# Side-chain choices in a minibinder for a DUF3284 protein

The starting design is an 81-residue minibinder that lays its first helix against a DUF3284 domain-containing protein from Bacillota.

Target: MKVSVELNVSDKEFYDVMMKSLQEELNHVSKKKLELKEGLKYKKKSTQRKGVGSEITVHIKRLVPNELYVATFNTAIDHTTISYKIDALNESKIKVTYEEVYENVSSQNVPAWRQKMAEKQSSKKAKKMFKEIEKFILNERSK

Starting design: NPPNGPYRALGLFIPIVAVYLLKRKIKNLVAEAPPSEDEAARKEIKREIREDLEEFELPEDLFEEALDRLLDFIDEEFEKR

Helix 1 presents L10, L12, F13, I14, I16, V17, Y20 and L21 to a largely hydrophobic surface formed by the target's helices and strands. The binder's loops and other helices add peripheral, often polar, contacts. All structures and binding outcomes here are computed, not measured.

Each mutant is made from and compared with the current lead, initially the starting design. Mutations always refer to the binder.

## 1. G5M and A9M

Loop residue G5 grazes target D78 and Y102, while A9 in helix 1 rests on target T80. Computed binding goes down. M9 adds contact with target F73, but binder F13 loses target M18. Extra bulk may unseat the helix, although either mutation could be responsible.

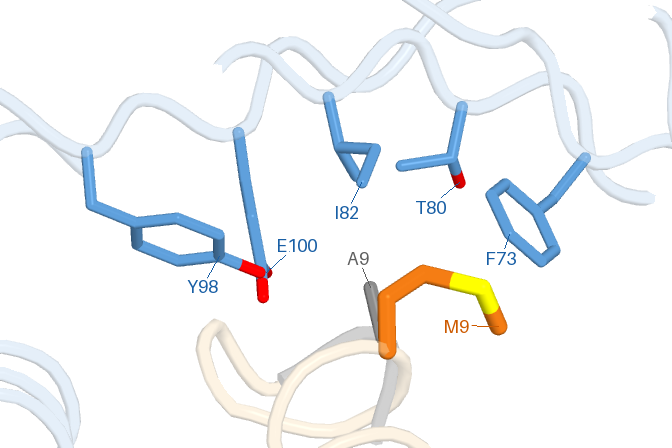
A9M near target F73 and T80, with the old side chain gray, the new one orange and target residues blue. The close-ups each come from a single predicted structure, whose polar contacts are dashed; only those that persist from model to model count as bonds in the text.

## 2. Y7G

Y7, just before helix 1, leans on target K125 and makes a backbone hydrogen bond to target S122. Predicted affinity increases, and this mutant becomes the current lead. The G7 backbone bonds to target E100 instead, suggesting that glycine's flexibility lets the loop settle against that strand.

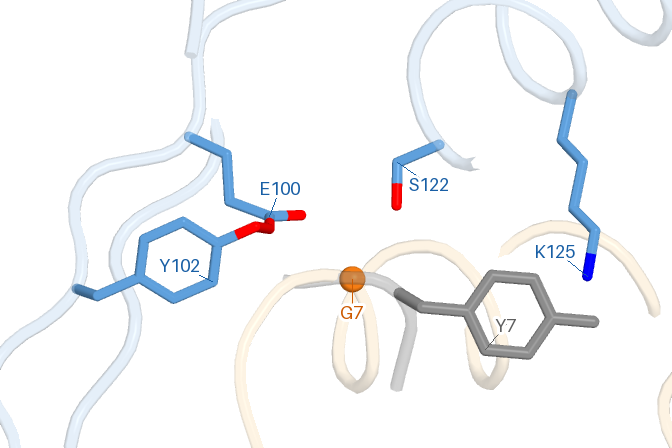
Y7G among target E100, Y102, S122 and K125.

## 3. A9G

The A9 methyl group now touches target F73 and T80. Removing it leaves computed binding about level, so the current lead keeps alanine. G9 forms a backbone hydrogen bond to target E100, and neighboring binder residues gain backbone bonds too, perhaps offsetting the lost packing.

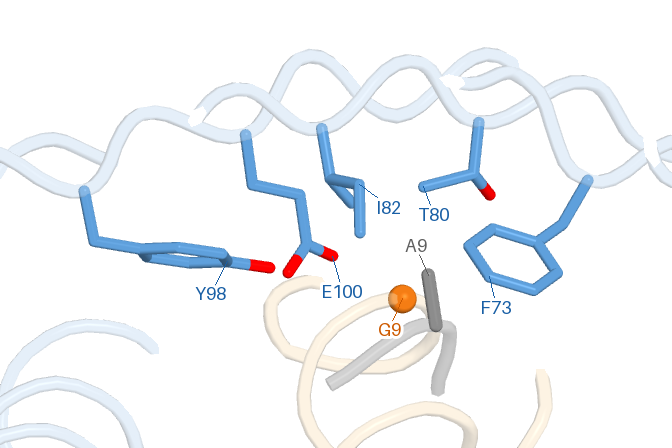
A9G beside target F73, T80 and E100.

## 4. P3F and R69F

Loop residue P3 touches target R49; R69 in helix 3 contacts target H28 and forms a salt bridge with target E25. The pair is expected to reduce affinity greatly. F3 meets target V110 instead, while F69 retains target H28 without the bridge. Lost charge pairing and loop rearrangement are both plausible causes.

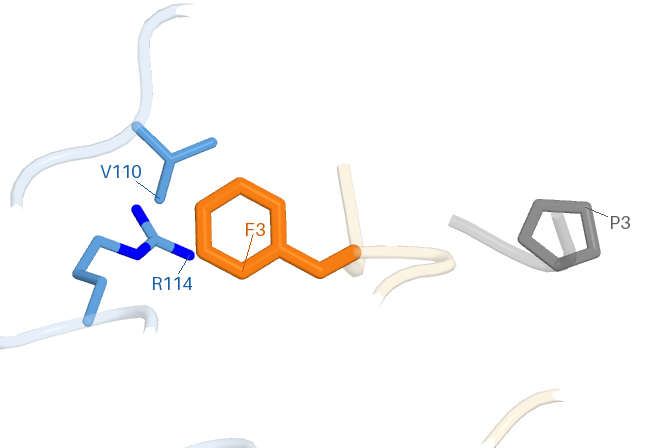
P3F near target V110 and R114, with the old binder overlaid on the new pose.

## 5. G7N

G7 hydrogen-bonds through its backbone to target E100. With asparagine, predicted affinity decreases. N7 bonds to target S122 and the backbone of target A118. Like tyrosine, it engages the target helix, which suggests that glycine's approach to the strand is more favorable.

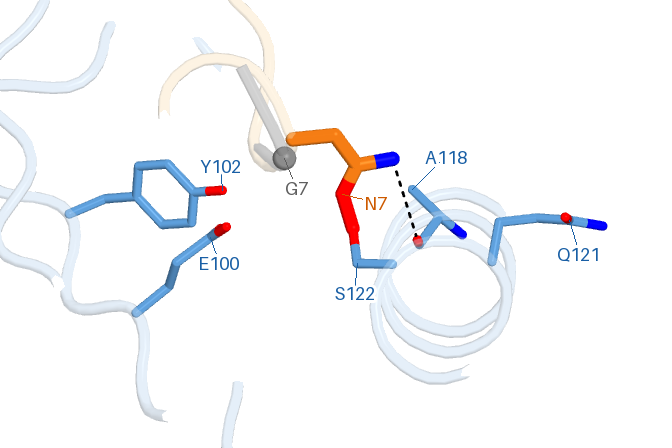
G7N with target E100, A118 and S122.

## 6. R24K and E57Y

R24 in helix 1 touches target F136 and pairs with target E140, close to the like charge of target K20. Loop residue E57 brushes target K125. Computed binding falls sharply. K24 touches target E140 without a salt bridge, Y57 meets target K128, and binder I16 and V17 lose some hydrophobic contact. A loosened helix may explain the combined result.

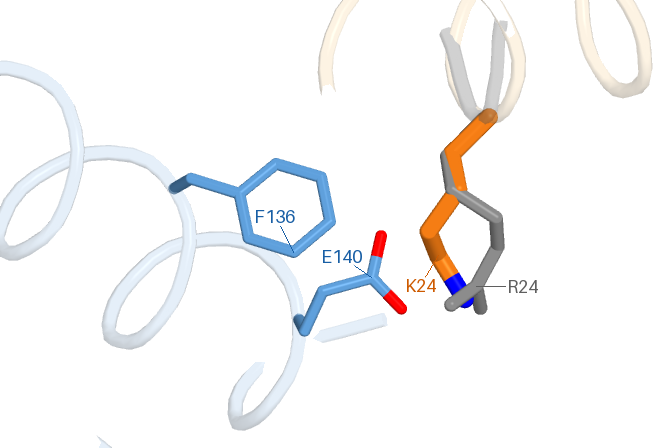
R24K beside target F136 and E140.

## 7. E65D

E65 in helix 3 hydrogen-bonds to target T47. Shortening it is expected to enhance affinity, and D65 joins the current lead. D65 has no persistent partner in this structure, though binder D61 regains contact with target T47. These contacts do not readily explain the gain.

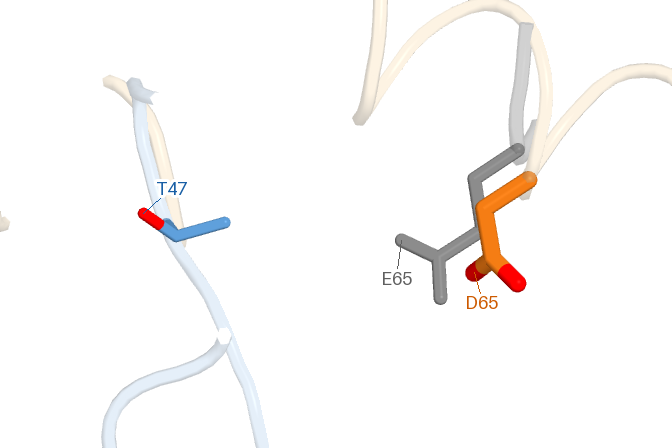
E65D near target T47.

## 8. L12R and I16L

In helix 1, L12 lies against target S46, I56 and F73, and I16 against target S21, L22 and E25. Predicted affinity decreases steeply. L16 keeps the same partners, while R12 loses target S46 and gains a backbone bond to target K44. Placing a charge against nonpolar target I56 and F73 is probably costly, but its effect is not isolated.

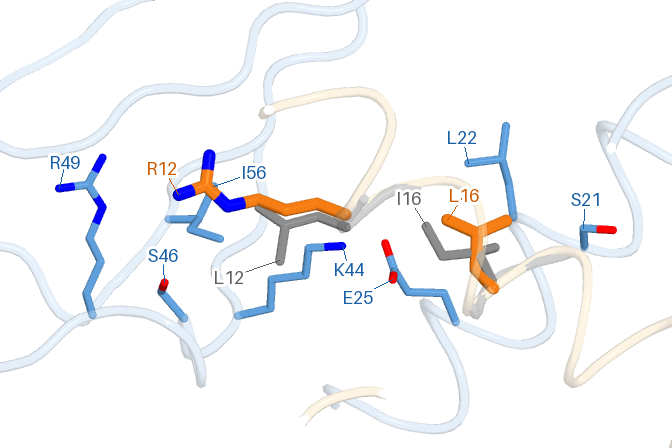
L12R and I16L with target S21, L22, E25, K44 and I56.

## 9. A9K and D61L

A9 contacts target F73 and T80, and D61 in helix 3 contacts target T47. This combination is expected to reduce affinity. K9 gains a salt bridge with target D78 and L61 reaches target R49 and K50, yet binder F13 loses target M18 and M129. The new contacts may come at the expense of central packing.

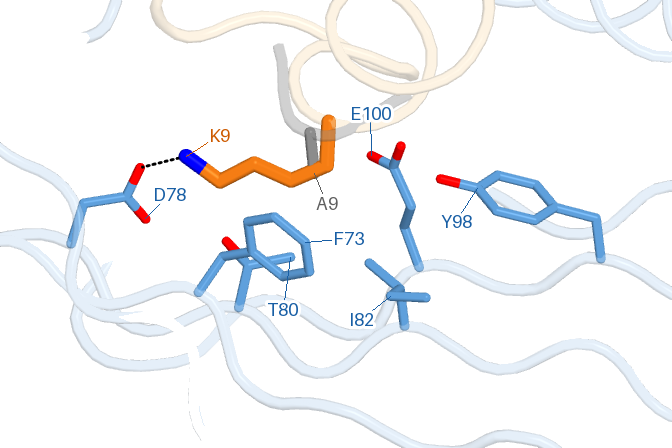
A9K among target F73, D78, T80 and E100.

## 10. L12T and Y20Q

L12 covers target S46, I56 and F73; farther along helix 1, Y20 meets target V17, K20, S21 and F136. Computed binding drops heavily. The mutant cannot be placed reliably, so its contacts are unknown. Losing hydrophobic surface at both positions is a reasonable, unconfirmed explanation.

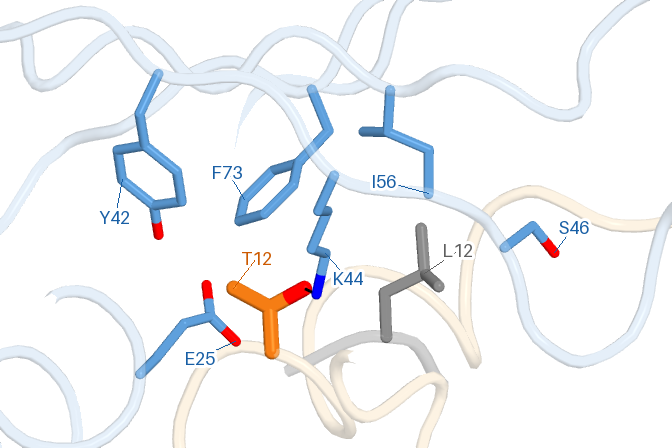
L12T with target S46, I56 and F73.

## 11. L10G and L62E

L10 in helix 1 nestles among target Y98, S122, K125 and A126, whereas L62 in helix 3 only skims target S46. A large decrease in predicted affinity follows. G10 offers just a backbone bond to target E100, and E62 remains marginal. Lost packing and glycine's weak helix propensity are likely causes, though E62 may contribute.

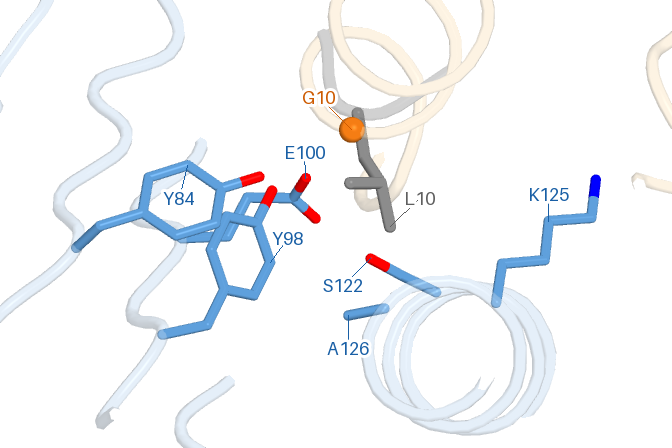
L10G among target Y98, E100, S122 and A126.

## 12. F13H

F13 projects from helix 1 into a pocket of target M18, L22, Y69, I82, Y84 and M129. Computed binding goes down with histidine. H13 hydrogen-bonds to target Y84 but loses target M18, I82 and M129. The smaller, more polar ring apparently fills this hydrophobic pocket less well.

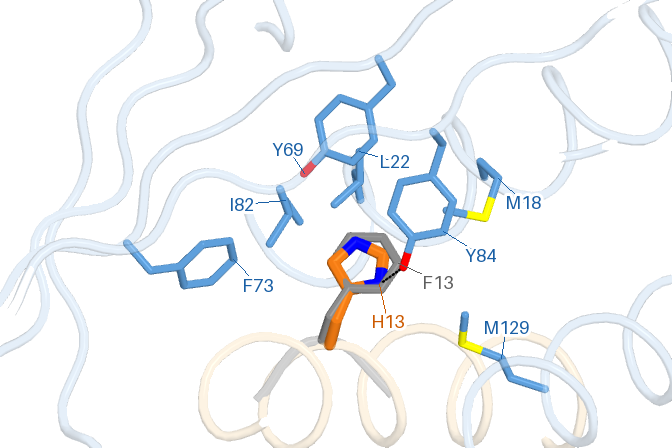
F13H surrounded by target M18, L22, Y69, Y84 and M129.

## 13. E57D

E57, in the loop after helix 2, makes only glancing contact with target K125. Predicted affinity is essentially unchanged, and E57 stays. D57 makes the same light contact with the same charge, so side-chain length seems unimportant here.

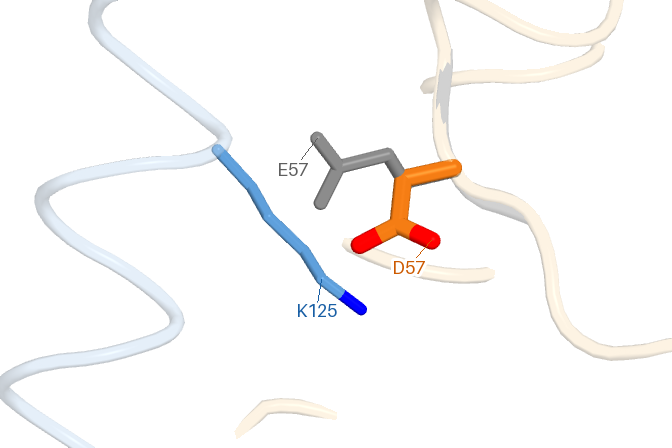
E57D beside target K125.

## 14. G11D and R24V

G11 in helix 1 has no lasting partner. R24 touches target F136 near target K20, and by now lacks its salt bridge. Computed binding goes up, and both mutations enter the current lead. D11 forms a salt bridge with target K125, while V24 keeps target F136 without putting positive charge near target K20. Either added attraction or relieved repulsion could account for the gain.

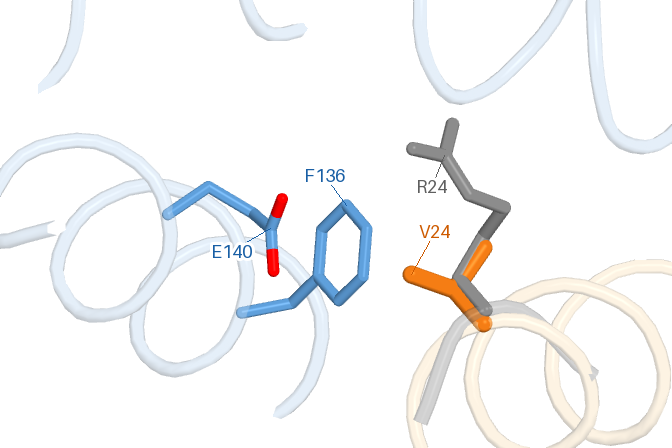
R24V beside target F136 and E140.

## 15. E57P

E57 now has a salt bridge with target K124 and a backbone bond to target K125. Proline is expected to make little difference to affinity and is not retained. P57 rests against target K125 and K128, so packing may substitute for the polar interactions.

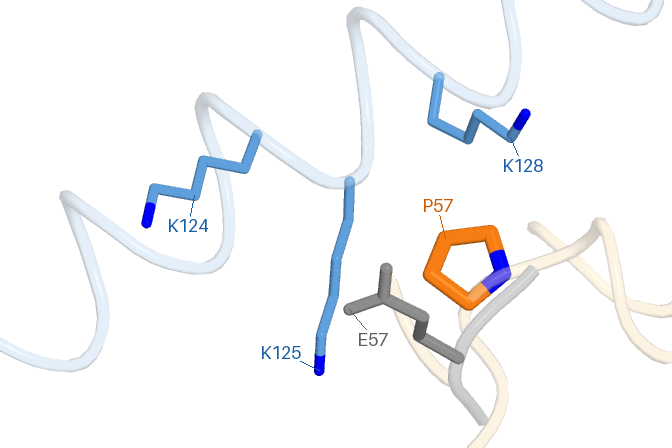
E57P with target K124, K125 and K128.

## 16. P3L and E57N

P3 has no stable partner in the current lead, while E57 engages target K124 and K125. Computed binding holds about steady, and neither mutation is kept. L3 reaches target F73, N74, T75 and D78, but binder N4 and P6 lose contacts, and N57 lacks the salt bridge. Gains and losses may cancel.

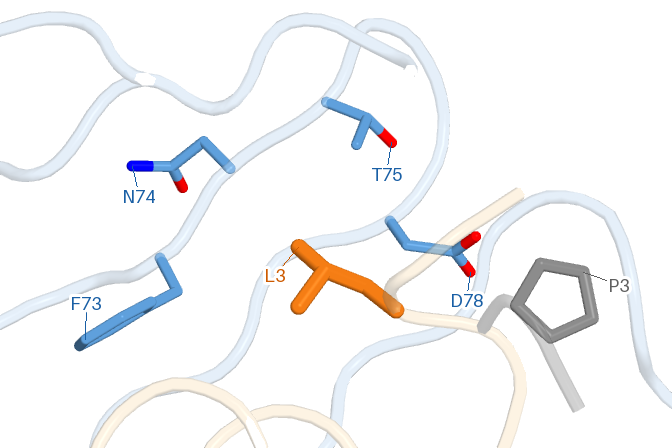
P3L near target F73, N74, T75 and D78, with the old binder overlaid on the new pose.

## 17. G5S and D65E

The G5 backbone bonds to target D78, and D65 now hydrogen-bonds to target T47 and the backbone of target Q48. Predicted affinity hardly moves, so the current lead stands. Both positions lose these bonds, while binder N4 gains bonds to target T75 and Y102. That rearrangement could mask the preference for aspartate seen in mutant 7.

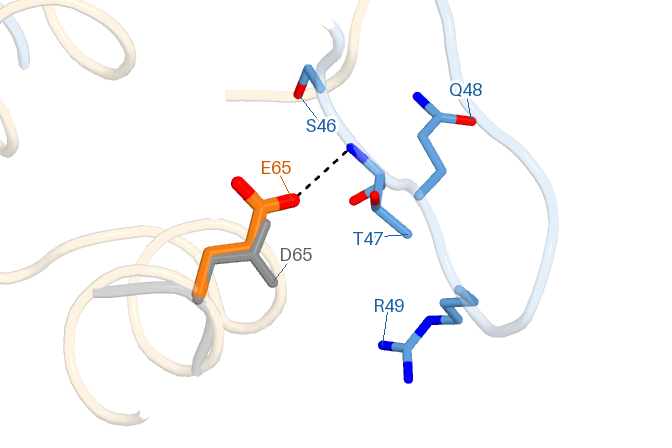
D65E beside target S46, T47, Q48 and R49.

## 18. P2D and A9Q

P2 in the N-terminal loop touches target R114, and A9 sits against target F73 and T80. Predicted affinity decreases. D2 finds no steady partner; Q9 adds a hydrogen bond to target T80, but binder F13 loses target L22. Crowding at position 9 is again plausible, as is a cost from the lost proline contact.

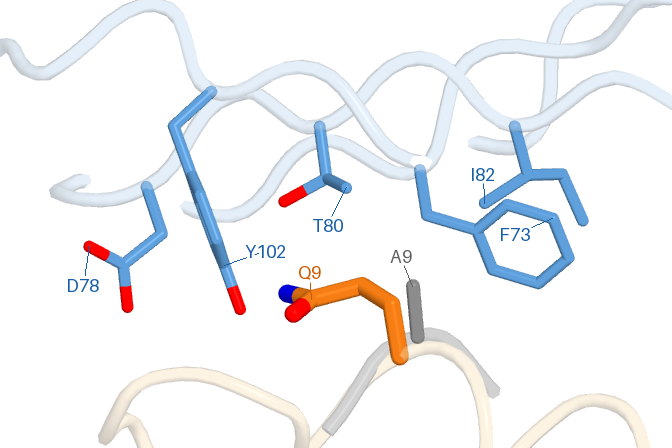
A9Q among target F73, D78 and T80.

## 19. L21M

L21 in helix 1 contacts target E132, I133 and F136. Computed binding is much the same, and leucine remains. M21 keeps those partners and adds target V17, while binder F13 loses some packing. This site appears to accept either hydrophobic side chain.

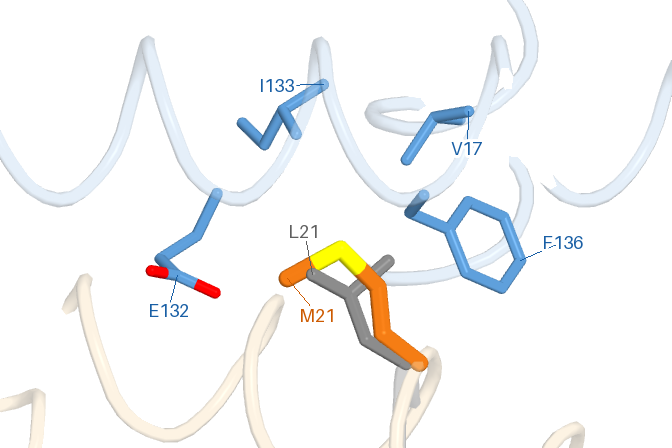
L21M with target V17, E132, I133 and F136.

## The best design and what the target favors

Mutant 14 is the best overall, carrying Y7G, G11D, R24V and E65D. Its predicted affinity is far above that of the starting design, and its interface is modelled with confidence.

Final design: NPPNGPGRALDLFIPIVAVYLLKVKIKNLVAEAPPSEDEAARKEIKREIREDLEEFELPEDLFEDALDRLLDFIDEEFEKR

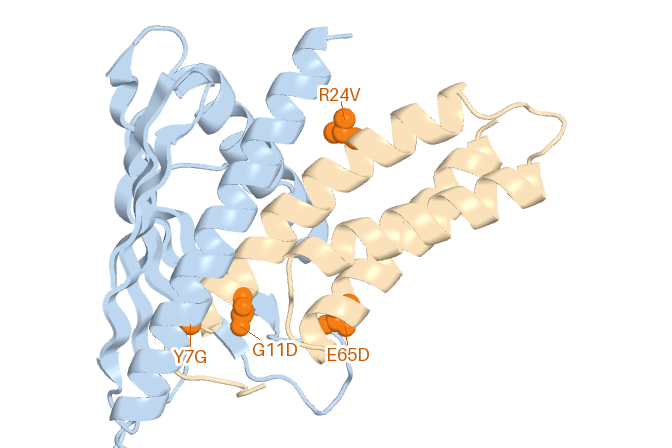
The final complex, with the target pale blue, the binder pale orange and side chains that differ from the start as orange spheres.

The predictions favor a hydrophobic face on binder helix 1, with F13 in the central pocket, flanked by L10 and L12 and continued by I14, I16, V17, Y20 and leucine or methionine at 21. The preference for phenylalanine over histidine is tested alone, whereas support for L10, L12 and Y20 comes from paired mutations.

Near the target's strands, the predictions favor small binder residues: glycine at 7, and alanine or glycine at 9. Around the edge they favor aspartate at 65, and D11, facing target K125, together with V24. Binder position 57 tolerates several side chains, and R69 is prudent to keep.

The changes to avoid, on this computed evidence, are added bulk at binder positions 7 and 9 and polar, charged or much smaller residues on the hydrophobic face. An extra hydrogen bond or salt bridge seems a poor trade for packing around binder F13.